# A nanobody against a Colletotrichum RanBP2-type domain-containing protein

The starting design is a nanobody that lies against strands and loops of a RanBP2-type domain-containing protein from Colletotrichum, using both its framework and its CDR loops.

Target sequence: MPGHKHSSSSSRGTGGSSKRPSKPAVTYTWVWYCSNCSTGPLNASTDSACPSCQHWRCEYCSVQQVALPANR

Starting design: QVQLVESGGGMVQPGGSLRLSCAASGFTSSDYNDSWVRRAPGKGPEWVSVIYSRNGRTSYADSVEGRFTISRDNAKNTLYLQMNSLKPEDTALYYCARADFSNREPEFYWGQGTQVTVSS

Backbone model:
């Protein structure tokens, strides 16, 4: 009967490895947009300066977390 | 409701070409930048190219300059990426993204991506 979970419970990582194959929904990553020329989205982990105008990321550059599909 | 939809991906041999399209719908602004961004397996996003709506200026990542061309057809509300001389390193999920500046705060949008696979 309850093959389906209730639950979503989950507080935490209980492994839902049981059955329903849940694809990993998303991976979160940080991007930024250059405040000098608006180029973006740029990878906050690997791009320390704007590749278009060479502006270093600064406090005025917009920084956002985006949800992307998980990548295998 | 606004939407960006990519298409044109596929499998191609090294040295080949593909043209990606990104259809924009529901947007009412004329002040925005459109970009292509790619994500290779296991890696984070990598910016590829941008085109500015106001003046048509373009810019490219060093890794693709000379091989890729971004363009836009305003009558069709469609962004393009012509990719020539493709290499296995270009294999990735390609997204279009829009930064919309028509309001006081800019708004940022992404499509769902189209897969490009360069393999012999």
């Amino acid at each position: 009967m309850p093959g389906h979970k209730h639950s979503s419970s989950s507080s935490r990582g209980t492994g839902g490895s049981s059955k329903r194959p849940s694809k990993p929904a998303v991976t979160y990553t940080w991007v930024w947009y250059c405040s000098n020329c608006s180029t973006g989205p740029l990878n906050a982990s690997t791009d320390s300066a704007c590749p278009s105008c060479q502006h270093w990321r600064c406090e005025y550059c917009s920084v956002q977390q985006v949800a992307l599909p998980a990548n295998r | 409701q606004v939407q960006l939809v990519e298409s044109g991906g596929g499998m191609v041999q090294p040295g080949g070409s593909l043209r990606l399209s990104c259809a924009a719908s529901g947007f009412t602004s004329s002040d925005y930048n459109d970009s292509w961004v790619r994500r290779a397996p296991g890696k984070g996003p990598e910016w590829v190219s941008v085109i500015y709506s106001r003046n048509g200026r373009t810019s490219y990542a060093d890794s693709v300059e000379g091989r890729f061309t971004i363009s836009r057809d305003n009558a069709k509300n469609t962004l393009y990426l012509q990719m020539n001389s493709l290499k296995p390193e270009d294999t990735a999920l390609y997204y279009c993204a829009r930064a919309d500046f028509s309001n006081r705060e800019p708004e940022f949008y992404w499509g769902q991506g189209t897969q490009v696979t360069v393999s012999s």

Nothing here is measured: all structures and effects on binding are computed. Numbering runs sequentially along each chain, without an antibody scheme.

The binder's V37, A97 and W110 gather around target P41, while its R39, P45 and Y95 meet target L68. CDR1 and CDR2 hydrogen-bond to the target's loops, and CDR3 reaches target Y33, S38 and Q64. Each step makes swaps in the baseline, the best binder so far.

## CDR1 and CDR3 around target Y33 and S38

Step 1 pairs N33D with F108D. Binder N33 grazes target C37 and S38, and F108 rests on target Y33 and Q64. Does the pair improve predicted binding?

Result: No, it makes predicted binding far worse. No reliable pose emerges. Partly burying new negative charges may be costly, but the swaps cannot be judged separately.

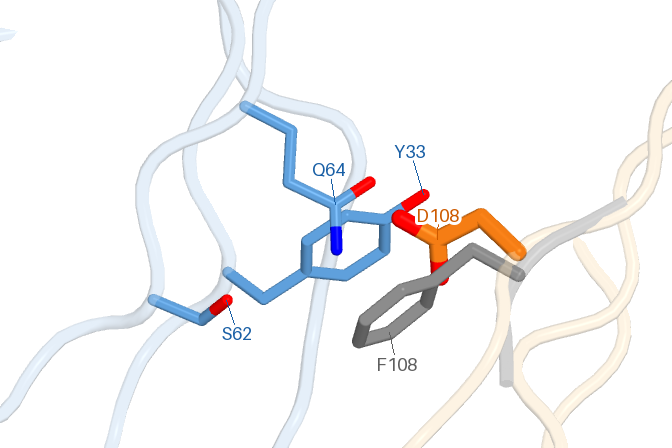
F108D overlaid on the earlier pose, with the old side chain gray, the new one orange, and target Y33, S62 and Q64 blue. The close-ups each come from a single predicted structure, whose polar contacts are dashed; the text counts only contacts that most of the models share.

Step 2 combines N33L, at the edge of target C37 and S38, with A99W, where alanine touches target Y33. Is the variant predicted to strengthen or weaken binding?

Result: It is predicted to weaken it greatly, and the binder cannot be placed with confidence. Tryptophan may be too large, though the leucine could also contribute.

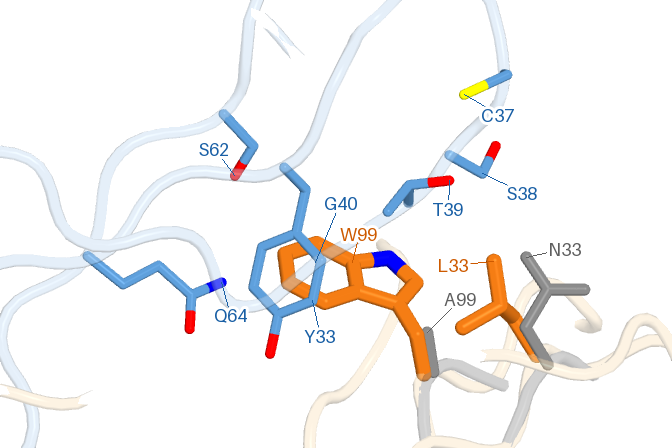
A99W and N33L overlaid on the earlier pose, near target Y33, C37 and S38.

Step 3 makes F101S in CDR3, where phenylalanine lies against target S38. Which way does predicted affinity shift?

Result: Sharply downward, with no dependable pose. Serine is probably too small to cover the surface that the ring does.

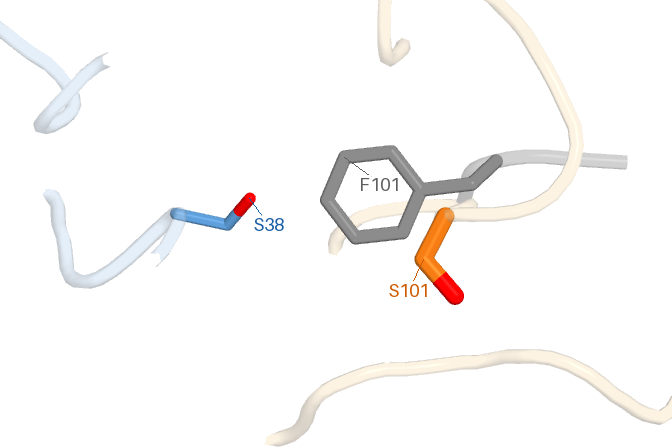
F101S overlaid on the earlier pose, beside target S38.

Step 4 makes F108L, replacing the ring that rests on target Y33 and Q64. Is modelled binding tighter or looser?

Result: Tighter in the model, and F108L joins the baseline. Leucine settles against target P41 and V66. Binder F101 and P106 gain contact with target Y33, and P106 with target S62, while binder W47 loses target G40 and binder Y95 loses target L68. Removing the ring may let CDR3 seat better.

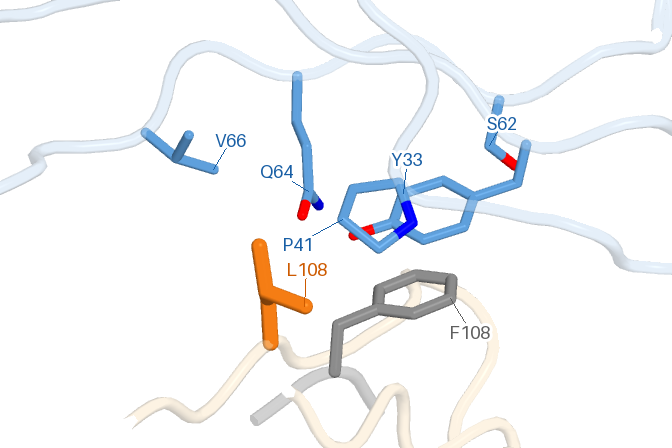
F108L among target Y33, P41, S62, Q64 and V66.

## The CDRs along the target's loops and strands

Step 5 pairs N33D with Y52M. Binder N33 now hydrogen-bonds to the backbone of target S38, and binder Y52 to target T39 and the C37 backbone. Do these swaps improve predicted binding?

Result: No, predicted binding is much worse, and the pose is uncertain. N33D appears in step 1 too, which casts suspicion on it without isolating it.

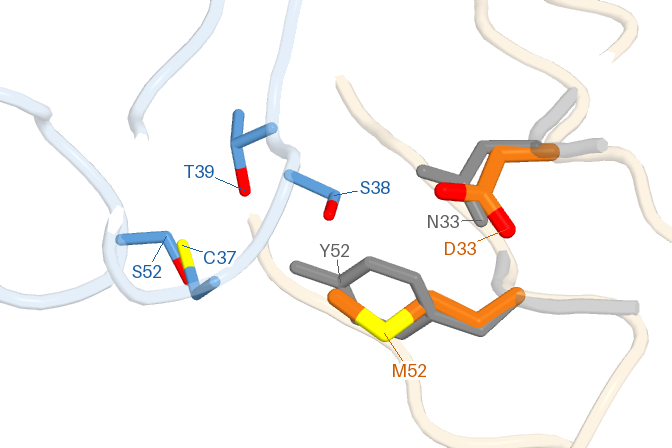
Y52M and N33D overlaid on the earlier pose, near target C37, S38 and T39.

Step 6 combines F101V and P106T. F101 touches target Y33 and S38. P106 touches target Y33 and S62, and its backbone hydrogen-bonds to target Q64. Should binding strengthen or weaken?

Result: It is predicted to weaken severely, leaving no trustworthy pose. Losing either ring could unsettle CDR3.

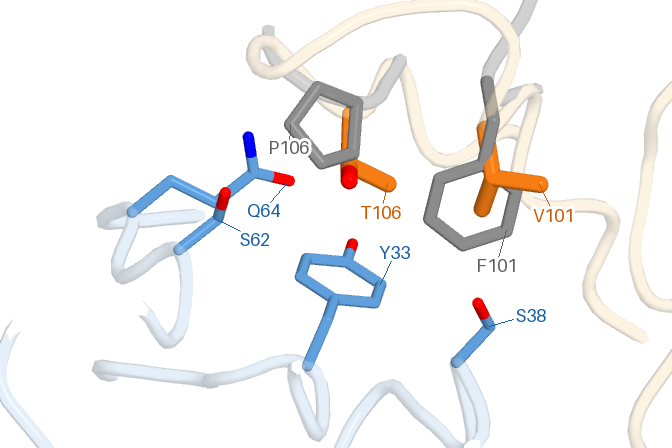
P106T and F101V overlaid on the earlier pose, with target Y33, S38, S62 and Q64.

## The patch around target P41 and Y33

Step 7 makes A97Y at the base of CDR3, where alanine sits against target P41. In which direction does affinity move?

Result: Downward; computed affinity drops steeply, and no convincing pose is found. Binder V37 and W110 share that proline, probably leaving no room for tyrosine.

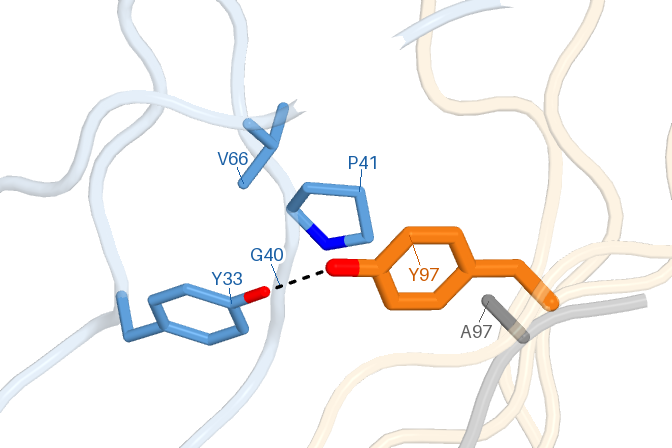
A97Y with target Y33, G40, P41 and V66.

Step 8 makes A99D, changing the alanine that meets target Y33. Tighter or looser binding?

Result: Far looser, by prediction, with no settled pose. A carboxylate likely suits this aromatic neighbour poorly compared with a small, nonpolar methyl group.

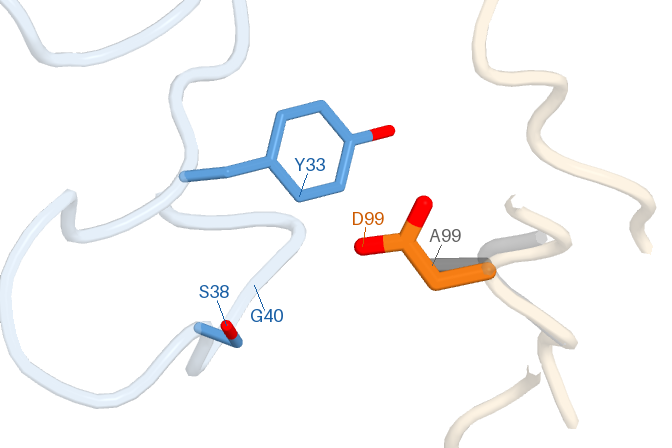
A99D overlaid on the earlier pose, near target Y33, S38 and G40.

Step 9 makes A97S at the alanine touching target P41. Does it improve binding?

Result: No, predicted binding is worse. Serine only brushes target P41. Its hydroxyl probably matches the nonpolar proline ring poorly, though its small size may explain why it costs less than tyrosine.

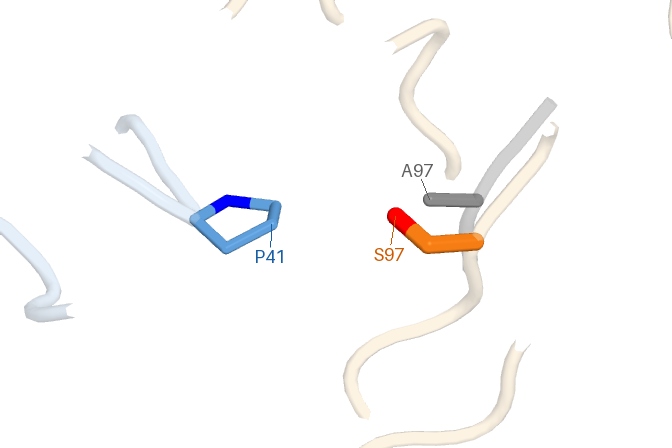
A97S beside target P41.

Step 10 makes P106A, where proline contacts target Y33 and S62 and forms a backbone hydrogen bond to target Q64. Is this predicted to strengthen or weaken binding?

Result: It is predicted to weaken it greatly, and the binder's placement becomes unreliable. Proline restricts backbone motion, so it may hold CDR3 in a shape that fits the target's strand.

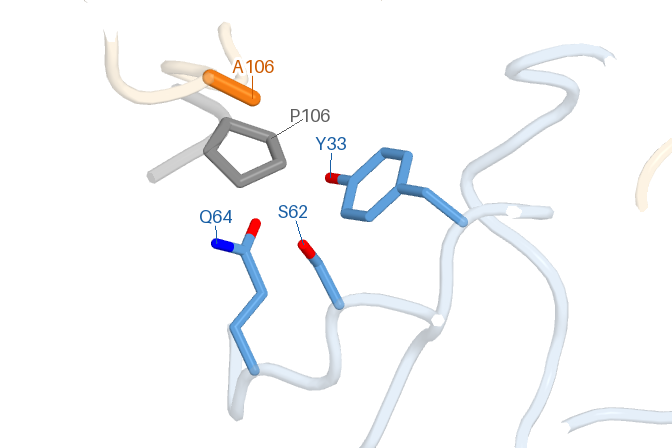
P106A overlaid on the earlier pose, with target Y33, S62 and Q64.

Step 11 pairs Y52F with L108Q. Binder Y52 hydrogen-bonds to target T39 and the C37 backbone, while L108 lies against target P41 and V66. Which way does affinity shift?

Result: Upward; predicted affinity rises, and both swaps enter the baseline. F52 gives up those hydrogen bonds and rests on target C37. Q108 keeps leucine's contacts and adds a hydrogen bond to target Y33. The pose shifts, bringing a hydrogen bond from binder E105 to target S62 and packing of binder S59 and Y95 against target S52 and L68, respectively. Glutamine's ability both to pack and to hydrogen-bond may help, but neither swap can take sole credit.

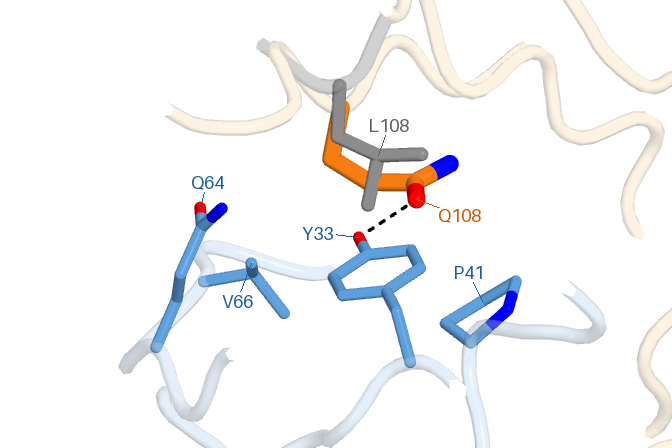
L108Q among target Y33, P41, Q64 and V66.

## The middle of CDR3 and neighbouring CDR1

Step 12 makes P106D. The proline still meets target Y33 and S62, with its backbone bonded to target Q64. Tighter or looser binding?

Result: Much looser in the model, with no credible pose. As with alanine, lost rigidity is a plausible cause, and the charge may add to the cost.

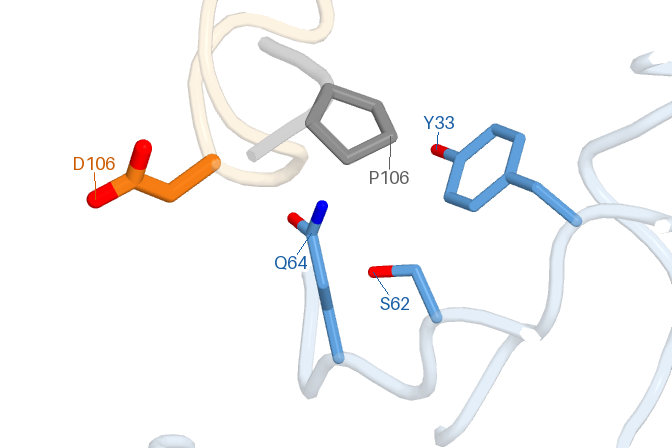
P106D overlaid on the earlier pose, with target Y33, S62 and Q64.

Step 13 combines N33R and F101M. Binder N33 hydrogen-bonds to the backbone of target S38, and F101 leans on target Y33 and S38. Does the pair improve binding?

Result: No, predicted binding is far worse. R33 keeps the hydrogen bond and reaches target Y33 and G40, but M101 only skims target S38. Nearby, binder F52 moves from target C37 to S38, and binder R57 gains a hydrogen bond to the target C37 backbone. Losing the aromatic ring may outweigh the added contacts, although arginine could also hurt.

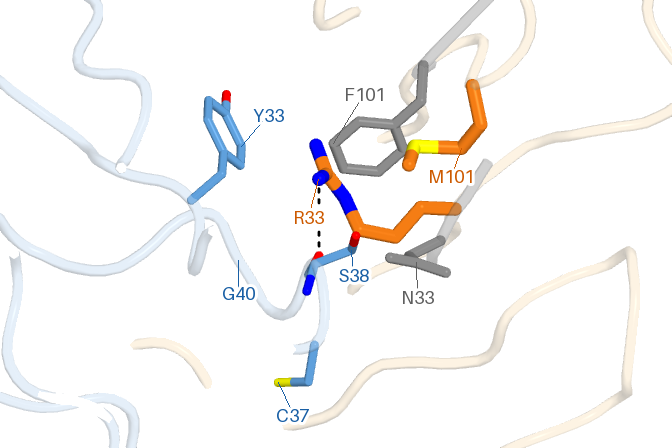
N33R and F101M with target Y33, C37, S38 and G40.

Step 14 makes F101V alone, replacing the ring against target Y33 and S38. Is binding expected to strengthen or weaken?

Result: It is expected to weaken sharply. Valine makes no lasting target contact, and binder A99 loses target Y33 as well. Phenylalanine seems to supply both reach and support for the surrounding loop.

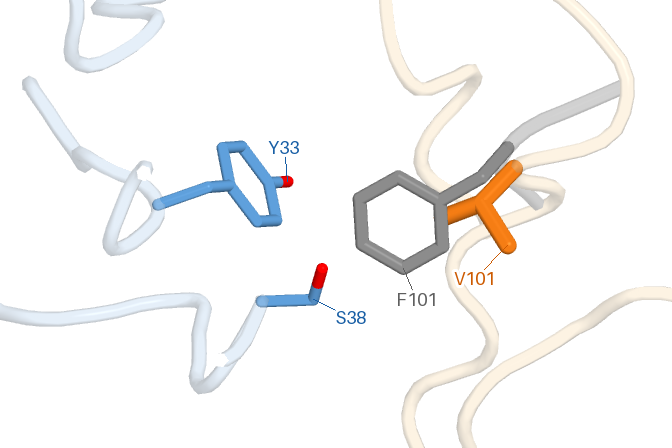
F101V beside target Y33 and S38.

## CDR1, CDR2 and the target's loops

Step 15 pairs S30D with F52N. Binder S30 has no stable target contact, and F52 rests on target C37. In which direction does affinity move?

Result: Upward; computed affinity rises, and both swaps join the baseline. Neither new residue holds a steady target contact, so direct contacts do not explain the gain. The pose shifts: binder Q108 hydrogen-bonds to target Q64, and binder W47 and A97 pack against target G40 and P41, respectively. Some contacts lapse, including binder F101's with target Y33. The benefit may be indirect and could come from either swap.

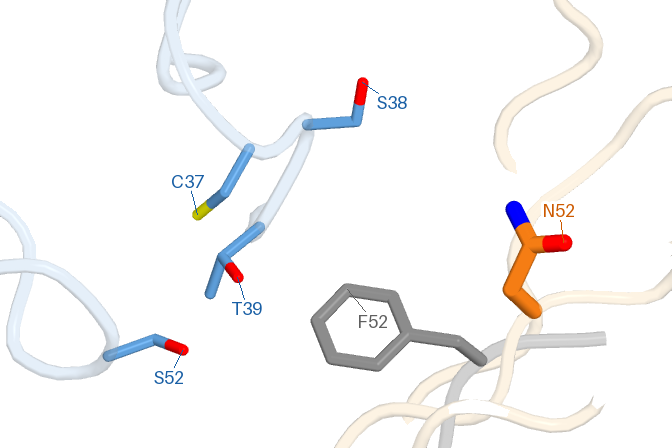
F52N near target C37, S38, T39 and S52.

Step 16 combines R57I and S59D in CDR2. Both original residues hydrogen-bond to target S52, and R57 also to the backbone of target C37. Tighter or looser binding?

Result: Far looser, as modelled, with no reliable pose. Neither new side chain normally donates a hydrogen bond, which may matter here, but their separate effects are unknown.

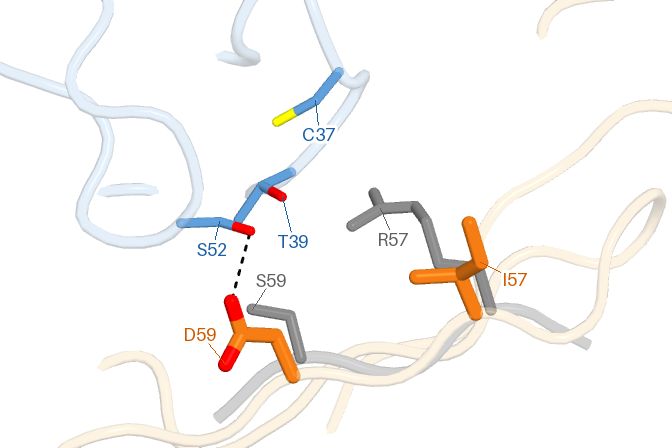
S59D and R57I with target C37, T39 and S52.

Step 17 pairs S35E with A99L. Binder S35 hydrogen-bonds to the backbone of target G40, and A99 touches target Y33. Do these swaps improve binding?

Result: No, they make predicted binding much worse, and no clear pose emerges. Both enlarge a small residue close to the target, so either could cause crowding.

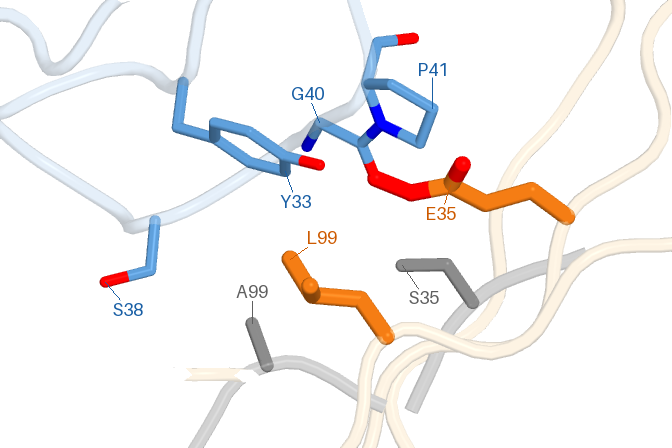
S35E and A99L with target Y33, S38, G40 and P41.

## The whole interface

The best design overall comes from step 15. It differs from the start by S30D, Y52N and F108Q, is predicted to bind far better, and has a confidently modelled interface.

Final design: QVQLVESGGGMVQPGGSLRLSCAASGFTSDDYNDSWVRRAPGKGPEWVSVINSRNGRTSYADSVEGRFTISRDNAKNTLYLQMNSLKPEDTALYYCARADFSNREPEQYWGQGTQVTVSS

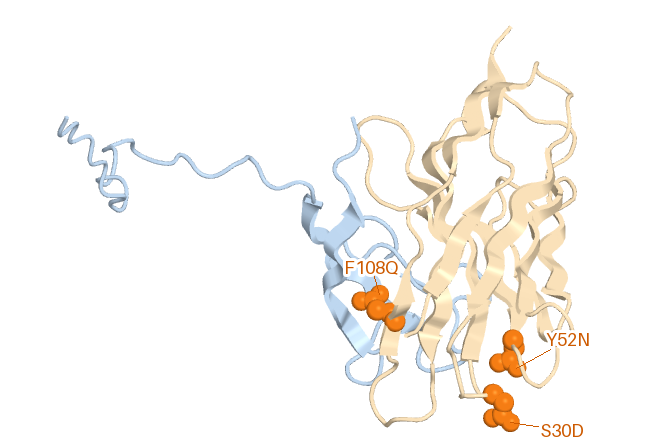
The final complex, with the target pale blue, the binder pale orange and the side chains that differ from the start as orange spheres.

The predicted interface rests on a largely nonpolar framework face that these steps leave untested. Binder V37 and W110 meet target P41, binder W47 covers target T39, G40, L42 and P51, and binder R39, P45, Y95 and W110 surround target L68.

In CDR3, the predictions favor small, nonpolar alanines at 97 and 99, against target P41 and Y33. They also favor aromatic F101 over target S38 and rigid P106 beside target S62 and Q64. At binder position 108, leucine outranks phenylalanine, and the best design has glutamine, hydrogen-bonded to target Y33, Q64 and the Q65 backbone.

On the evidence of paired swaps only, the predictions favor keeping binder N33, S35, R57 and S59 as polar partners for the target's loops. Binder position 52 can do without a direct contact. They argue against bulk or polarity at binder position 97, charge and probably bulk at 99, and removing the ring at 101 or 106.